# Binding an HPr Surface: A Helix, a Loop and a Tyrosine

The target is an HPr family phosphocarrier protein from Clostridium.

Target sequence: MIQNYVKINNKTGIHAIPATMITKVAREFEARISMFKSTDYCNACVSTDILSMNLVHGDELLLVAEGYDELQAIEEMKKLIESDFGI

Starting design, a minibinder: GLAYPMKFEDYLEEEDKEELKEVFPDDDDEFKAKILMAVIISGDTKKIKKMFNSKLFSSLSDEGKKFLIKFALKLKGVDLSNS

Backbone model:
């Protein structure tokens, strides 16, 4: 299992479109992927879990992955989450 | 912050790995425990104190909570004594 901190740089936060993009990328990996913010966590493969965390610009998350492709999963998820999601 | 992803297993002694399986026999509970341990490994004192107030930590068994508190003290030492 590996972990890394990520920060939400998207100005509008994690609404339905970014949440869907996160789940789509997370499902490409065999690794089990979770995000933890202060007092709450979510399954990165479940968009409703992601939305329930109310992630906004500037939030810091602990990204956690466990599986055979955990390194690739962390690298790609961090790149996506810290992006502007093309919006 | 650390640019390189840290391997969780590098922070576990063999005894801790065995106890983790014993205290958290369910794979879902073990994974949740590992998330909290990752916060302890990677977080500063403020993040760790917030983690101890989390719903995830509060949902653990008494044995699970004791395990995580012991792990935090072992790894971070005196910095948690001011909580």
């Amino acid at each position: 299992m590996i972990q890394n901190y990520v920060k939400i740089n998207n100005k509008t936060g994690i609404h339905a479109i970014p949440a869907t993009m996160i789940t789509k990328v997370a499902r490409e990996f065999e690794a089990r992927i979770s995000m933890f913010k202060s007092t709450d966590y979510c399954n990165a493969c479940v968009s409703t879990d992601i939305l329930s965390m109310n992630l906004v610009h500037g939030d810091e998350l602990l990204l956690v992955a466990e599986g055979y492709d955990e390194l690739q999963a962390i690298e790609e998820m961090k790149k996506l989450i810290e992006s502007d999601f093309g919006i | 912050g650390l640019a390189y992803p840290m391997k969780f297993e590098d922070y576990l002694e063999e005894e801790d790995k065995e106890e983790l399986k014993e205290v958290f026999p369910d794979d879902d509970d073990e994974f949740k425990a590992k998330i909290l341990m990752a916060v302890i490994i990677s977080g500063d004192t403020k993040k760790i104190k917030k983690m101890f107030n989390s719903k995830l930590f509060s949902s653990l068994s008494d044995e699970g909570k004791k395990f995580l508190i012991k792990f935090a003290l072992k790894l971070k030492g005196v910095d948690l004594s001011n909580s």

Every structure and every binding change described here comes from a computational model that scores predicted interfaces; none has been measured.

## Helix 2 and the N-terminal loop

The first variant carries two mutations in the binder's helix 2, F31E and A38K. In the starting design, which is the first working design, Phe31 lies against the target's Arg32 and Ser34, while Ala38 sits against the target's Gln3. Predicted binding is weaker with the pair in place, so neither mutation is kept. The model finds no reliable placement for Glu31 or Lys38. A charged side chain probably makes a poor substitute for an aromatic one at 31, even near an arginine, but the variant cannot divide the loss between the two positions.

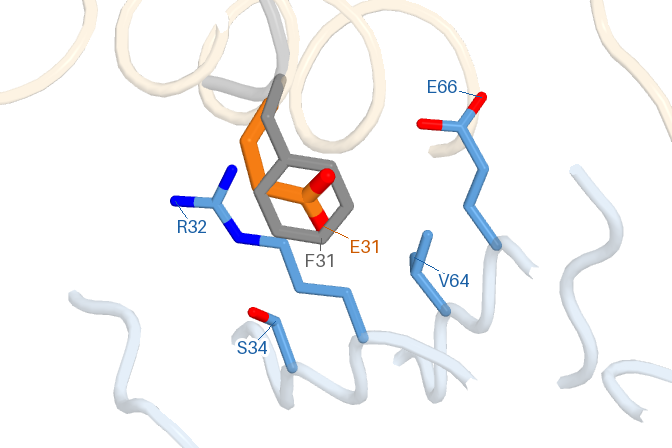
Close-up of F31E laid onto the working design's pose, with the old side chain in gray, the new one in orange and the target's Arg32, Ser34, Val64 and Glu66 in blue. Throughout, dashed lines are the polar contacts of just the one model drawn; the text goes by what most predictions agree on, which may be fewer bonds.

The next variant moves to the binder's N-terminal loop with P5S. Pro5 rests against two nonpolar target residues, Ile2 and Leu71. The prediction shows essentially no change, and the working design keeps its proline. Ser5 still touches Ile2 but no longer reaches Leu71. A small, uncharged residue seems to be tolerated here, perhaps because it places no charge beside the nonpolar side chains.

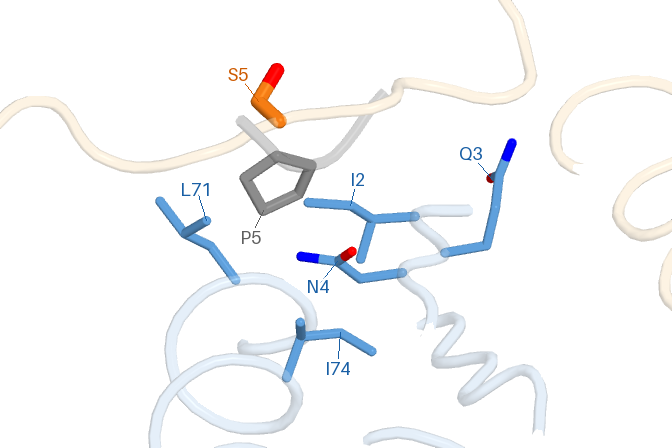
Close-up of P5S, with the target's Ile2, Gln3, Asn4, Leu71 and Ile74.

The same proline is then replaced by an acid, P5D, at the same contact with the target's Ile2 and Leu71. This variant comes out behind in the prediction, and Pro5 stays. Asp5 has no dependable modelled position. The likely reason is its negative charge, which gains nothing from nonpolar neighbors; serine, polar but neutral, does not carry the same penalty.

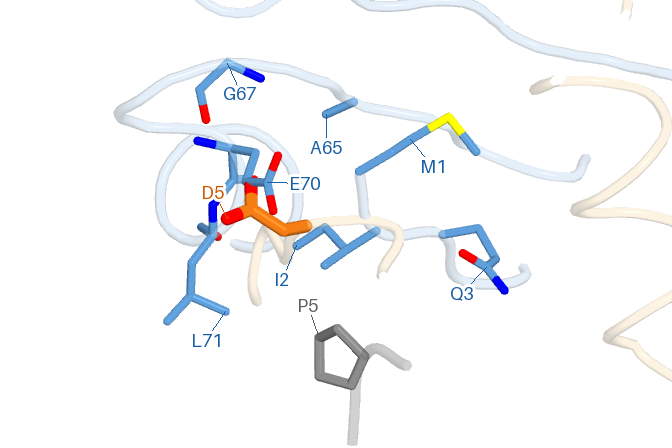
Close-up of P5D laid onto the working design's pose, with the target's Met1, Ile2, Gln3, Ala65, Gly67, Glu70 and Leu71.

Back in helix 2, F31V changes Phe31 alone, again starting from its contacts with the target's Arg32 and Ser34. The mutation is computed to be unfavorable and is not carried forward. Val31 cannot be placed with confidence. Valine is nonpolar, as phenylalanine is, so greasiness by itself does not appear to be enough; the smaller side chain probably covers less of the target.

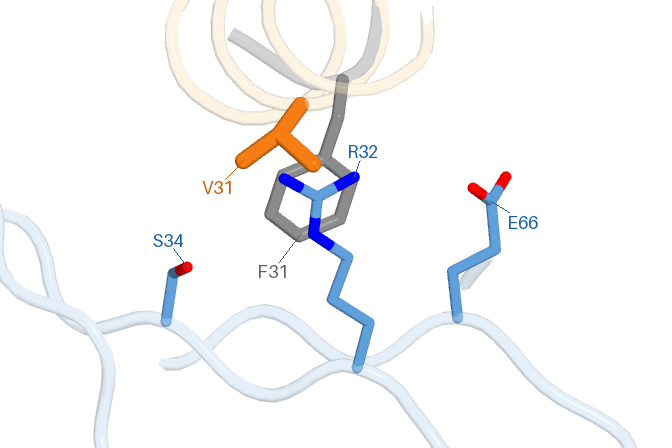
Close-up of F31V laid onto the working design's pose, with the target's Arg32, Ser34 and Glu66.

## Helix 4, the start of the chain and the Arg32 corner

This variant joins A38S in helix 2 to L56F in helix 4. Ala38 sits against the target's Gln3, and Leu56 against the target's Phe36 and Tyr41. The double variant ranks lower than the working design, which stays as it was. Neither Ser38 nor Phe56 settles into a pose the model trusts. Phenylalanine could in principle suit two aromatic neighbors, so the contacts do not explain the result, and nothing here shows which mutation is responsible.

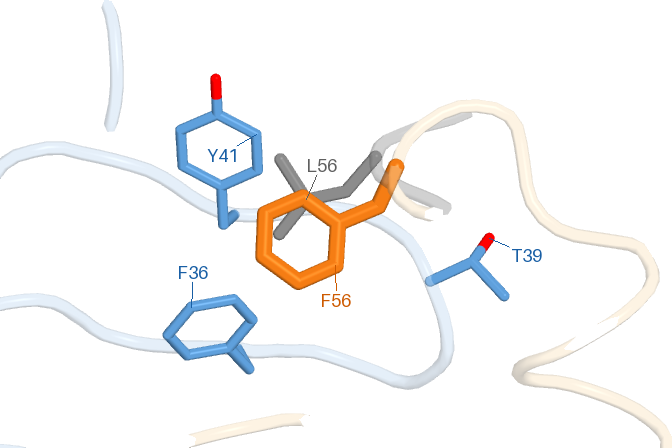
Close-up of L56F, with the target's Phe36, Thr39 and Tyr41.

L2T alters the second residue of the binder, in the N-terminal loop, where Leu2 only grazes the target's Asn4. Predicted affinity is about the same, and Leu2 is retained. Thr2 grazes Asn4 just as lightly, although Val39 in the binder's helix 2 loses its contact with the target's Leu62. A residue with so little contact probably has little to lose when its polarity changes.

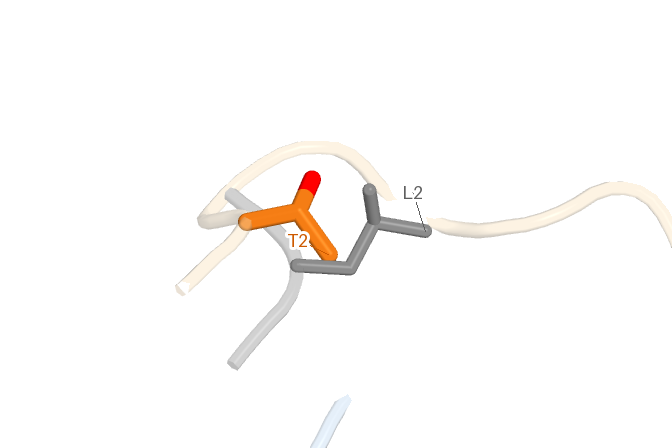
Close-up of L2T, where no target residue is close enough to be drawn.

Two acids enter together in the next variant, M6E in the N-terminal loop and F31E in helix 2. Met6 lightly brushes the target's Met1, Ile2 and Gln3, and Phe31 keeps its place against the target's Arg32 and Ser34. Predicted binding is weaker, and both original residues remain. The model cannot position either glutamate reliably. Both mutations trade a nonpolar side chain for a charged one, which is a plausible cause, though their shares cannot be separated.

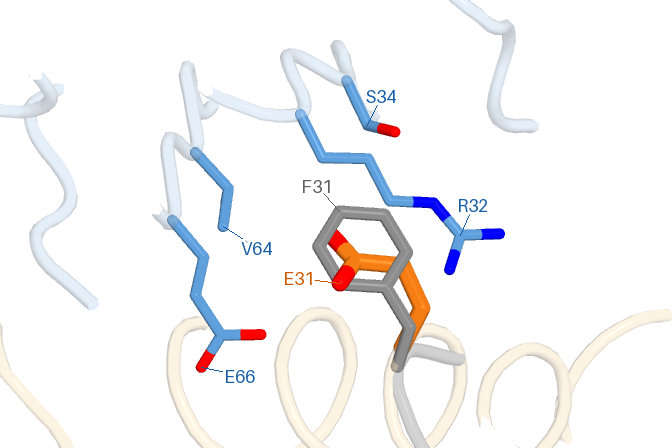
Close-up of F31E, from the variant that also carries M6E, laid onto the working design's pose, with the target's Arg32, Ser34, Val64 and Glu66.

D27W replaces an acid in helix 2 with a large aromatic residue. Asp27 makes only slight contact with the target's Arg32. The variant falls behind the working design in the prediction, and Asp27 stays. Trp27 has no confident placement. Losing a negative charge near a positively charged arginine may contribute, and the added bulk brings no dependable contact in return.

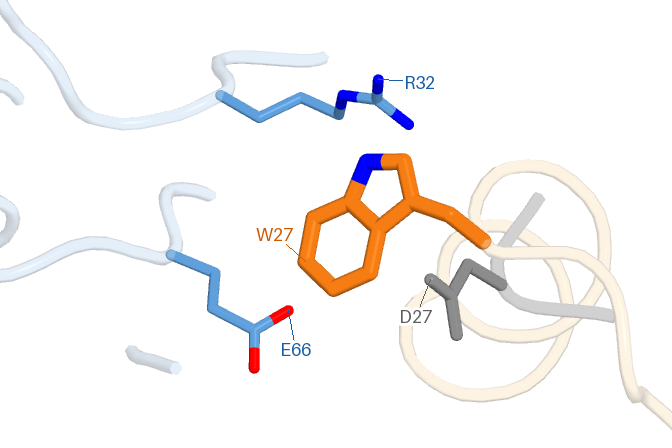
Close-up of D27W, with the target's Arg32 and Glu66.

Phe31 is tested once more with F31L, from the same contacts with the target's Arg32 and Ser34. Leucine is computed to be unfavorable here as well, so phenylalanine is kept. Leu31 is not placed reliably. Since leucine and valine are both nonpolar, the position seems to need the size or the flat aromatic face of phenylalanine, and not simply a greasy side chain.

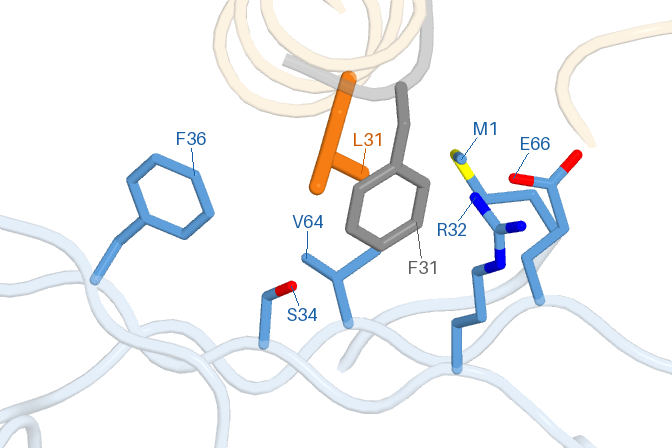
Close-up of F31L, with the target's Met1, Arg32, Ser34, Phe36, Val64 and Glu66.

## The Met1 edge and the Tyr5 corner

F8M exchanges one nonpolar residue for another in the binder's N-terminal loop. Phe8 lies against the target's Met1 and joins it through a hydrogen bond between the two backbones. Predicted binding is stronger, and F8M enters the working design. Met8 preserves both contacts. Around it, the binder's Met6 now rests on the target's Gln3, Phe31 reaches Met1, and the backbone of Ala38 hydrogen-bonds to Gln3, while Ile35 gives up Tyr41. A flexible side chain may simply let its neighbors settle better.

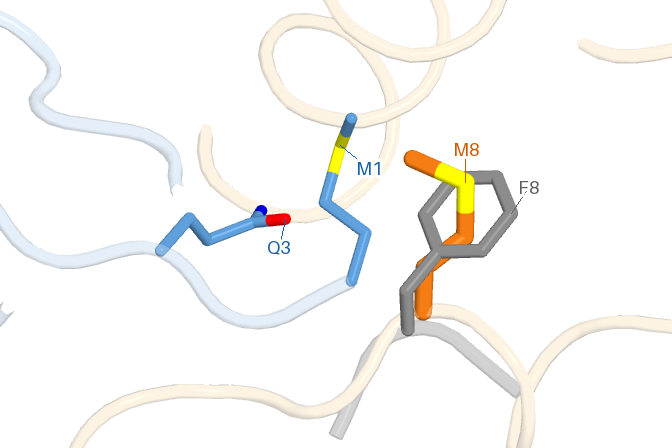
Close-up of F8M, with the target's Met1 and Gln3.

With Met8 in place, G43S changes the loop that follows helix 2. Gly43 has no side chain beyond a hydrogen and makes only marginal contact with the target's Tyr5. The variant ranks higher, and Ser43 joins Met8 in the working design. Ser43 forms a hydrogen bond to Tyr5. The probable benefit is the hydroxyl group, which gives the loop a polar partner for the tyrosine that glycine lacks.

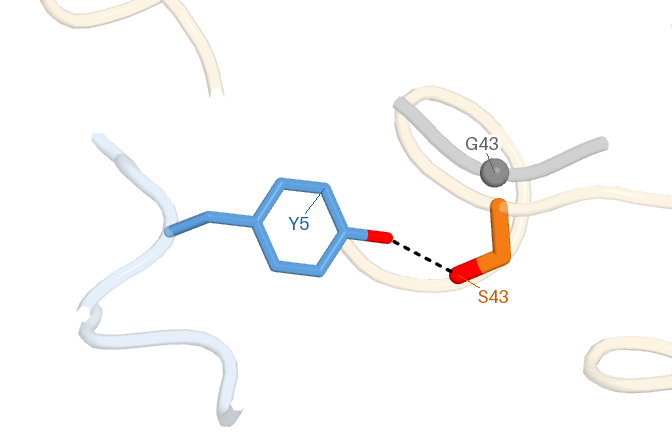
Close-up of G43S, with the target's Tyr5.

## The Tyr41 side and the middle of helix 2

Helix 4 is revisited with L56Q. Leu56 touches the target's Phe36 and Tyr41, both aromatic. The variant comes out ahead in the prediction, and Gln56 is carried forward with Met8 and Ser43. Gln56 stays against Tyr41 and adds a hydrogen bond to the target's Asp40, a polar partner that leucine could not use. Elsewhere, the binder's Lys32 and Ile35 touch Tyr41, and Lys50 hydrogen-bonds to the target's Ser38. In exchange, Pro5 loses Ile74, Ile35 loses Phe36, and Ala38 loses Gln3.

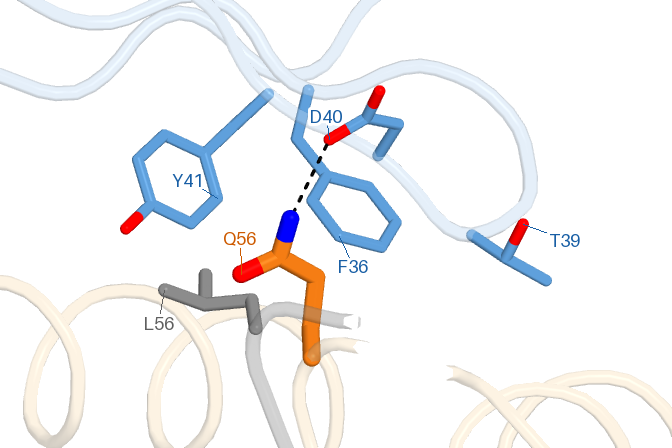
Close-up of L56Q, with the target's Phe36, Thr39, Asp40 and Tyr41.

Two conservative mutations come next, E9D in the N-terminal loop and I35V in helix 2. The side chain of Glu9 hydrogen-bonds to the backbone of the target's Met1, although it also lies near the like-charged Glu66. Ile35 sits against the target's Ser34 and Tyr41. Predicted affinity is far lower, and neither mutation is adopted. Both new residues lack a trustworthy pose. Each is shorter than the one it replaces, so lost reach is a reasonable guess, but the pair leaves open which shortening matters more.

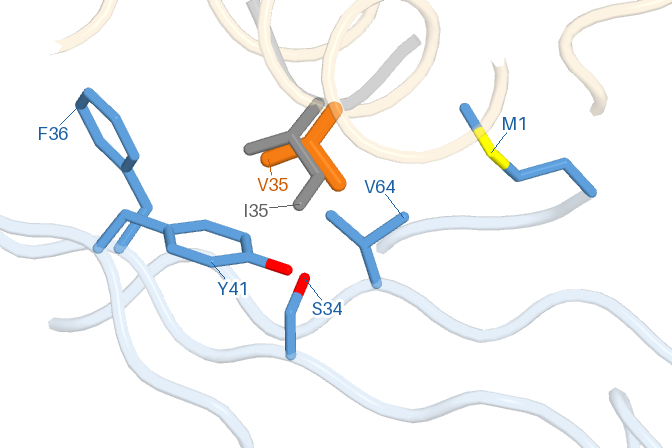
Close-up of I35V, from the variant that also carries E9D, with the target's Met1, Ser34, Phe36, Tyr41 and Val64.

The opposite change in size is tried at the same helix position, I35W, together with Q56E in helix 4. Ile35 contacts the target's Ser34 and Tyr41; Gln56 touches Tyr41 and hydrogen-bonds to Asp40. This pair is computed to be strongly unfavorable, and the working design is left unchanged. Neither Trp35 nor Glu56 is placed with confidence. Tryptophan may be too large for the site, and glutamate would bring a negative charge toward Asp40, but the two effects are not separated.

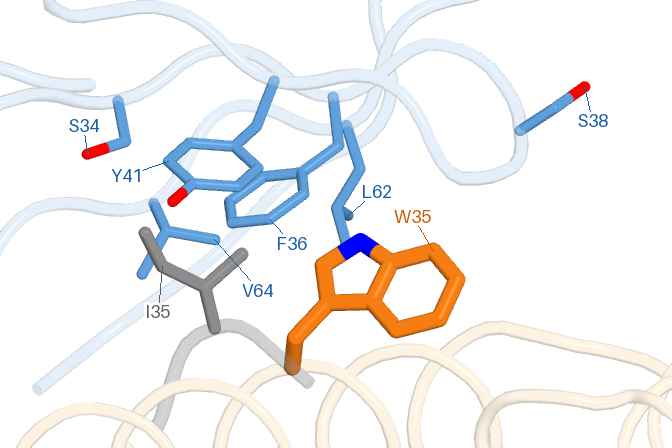
Close-up of I35W, from the variant that also carries Q56E, with the target's Ser34, Phe36, Ser38, Tyr41, Leu62 and Val64.

K34R keeps the positive charge in helix 2. Lys34 lies over the target's Met1 and forms a salt bridge with Glu66. Even so, the variant ranks lower, and lysine stays. Arg34 retains both the Met1 contact and the salt bridge. Other binder residues shift: Pro5 gains Ile74, Lys7 gains Ile2 and Ala38 gains Gln3, while Phe31 loses Ser34 and Gln56 loses its hydrogen bond to Asp40. This mixed exchange does not clearly explain the result.

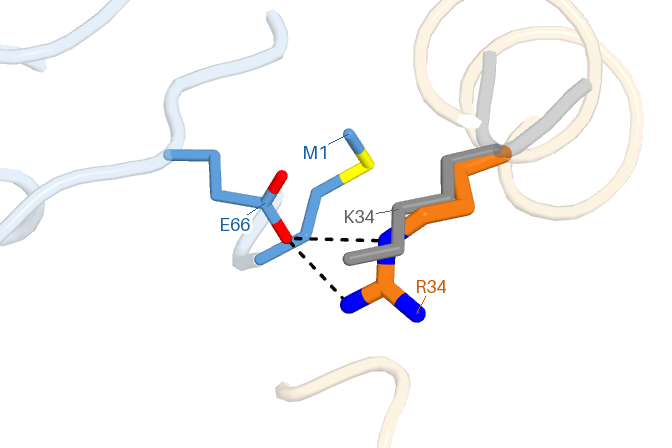
Close-up of K34R, with the target's Met1 and Glu66.

Q56A trims the helix 4 side chain that touches the target's Tyr41 and hydrogen-bonds to Asp40. Predicted binding is weaker, so Gln56 remains. Ala56 still touches Tyr41, and the binder's Ile35 regains the target's Phe36, but the hydrogen bond to Asp40 is gone. The likely cost is the polar group, which alanine cannot replace.

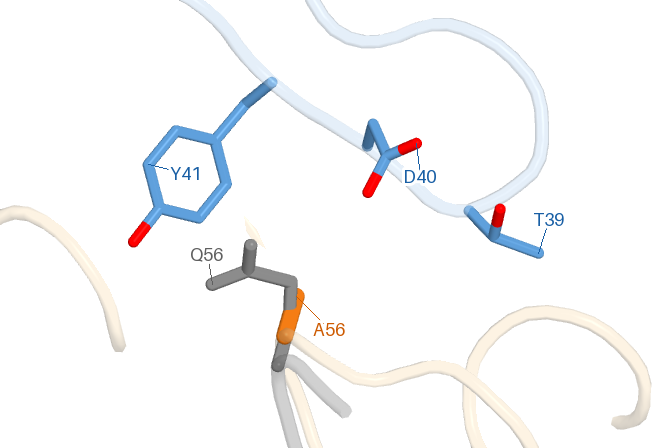
Close-up of Q56A, with the target's Thr39, Asp40 and Tyr41.

## The two ends of the chain

L2P near the start of the binder is paired with L75Q in helix 5, near its end. Neither Leu2 nor Leu75 holds a steady contact with the target. The pair is computed to be favorable, and both mutations are taken into the working design. Pro2 and Gln75 make no steady contact either. Elsewhere, the binder's Lys7 meets the target's Ile2, Phe31 meets Glu66 and Ile35 meets Phe36, while Gln56 loses its bond to Asp40. The direct contacts do not explain the gain, and credit cannot be assigned to either mutation.

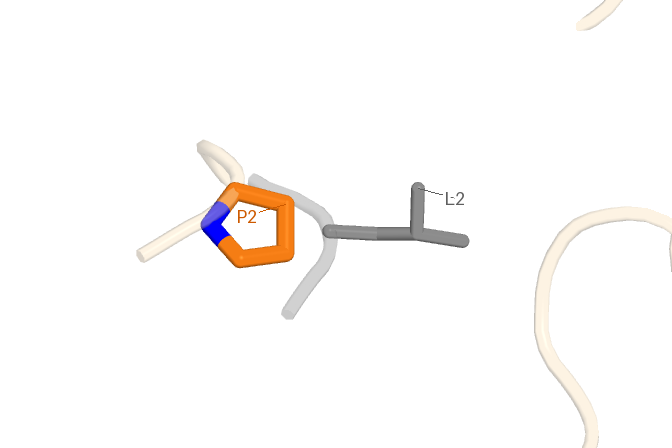
Close-up of L2P, from the variant that also carries L75Q, where no target residue is close enough to be drawn.

## The assembled design

The best design overall carries L2P, F8M, G43S, L56Q and L75Q, and its predicted binding is far stronger than that of the starting design.

Final design: GPAYPMKMEDYLEEEDKEELKEVFPDDDDEFKAKILMAVIISSDTKKIKKMFNSKQFSSLSDEGKKFLIKFALKQKGVDLSNS

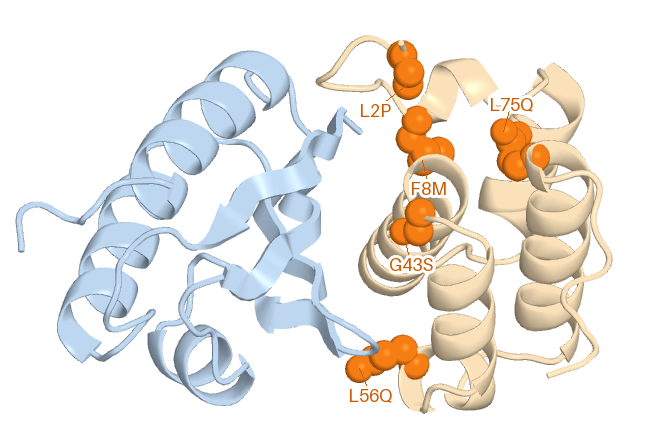
The whole final complex, with the target in pale blue, the binder in pale orange and the side chains that differ from the starting design as orange spheres.

## What this target wants from a binder

The predictions favor a binder whose helix 2 supplies most of the contact. Position 31 calls for phenylalanine, which in the final model touches the target's Met1, Arg32, Ser34 and Glu66; valine and leucine each fall short alone, and glutamate fails only in combinations. Position 35 appears to suit isoleucine, against Ser34, Phe36 and Tyr41, though valine and tryptophan were both tested alongside another mutation. Position 34 favors lysine over arginine, even though either can pair with Glu66. Alanine at 38 sits by Gln3, but its replacements were never tested alone.

In the N-terminal loop, position 5 should stay small and uncharged beside Ile2, and position 8 favors methionine over phenylalanine at Met1. Glutamate at 9 reaches the Met1 backbone; shortening it is risky at most, since that was tried only with I35V.

Polar groups help where they find a partner. Serine at 43 suits Tyr5. Glutamine at 56 is favored over leucine and alanine, and in the final model it hydrogen-bonds to Tyr41 instead of Asp40. Near Arg32, an acid at 27 is preferred to tryptophan, and Asp28 forms a salt bridge that no variant tests.

The things to avoid are a negative charge against the nonpolar Ile2 and Leu71, loss of the aromatic ring at 31, and the assumption that similar residues are interchangeable. The gain from the paired changes at 2 and 75 is a reminder that contacts alone do not account for every prediction.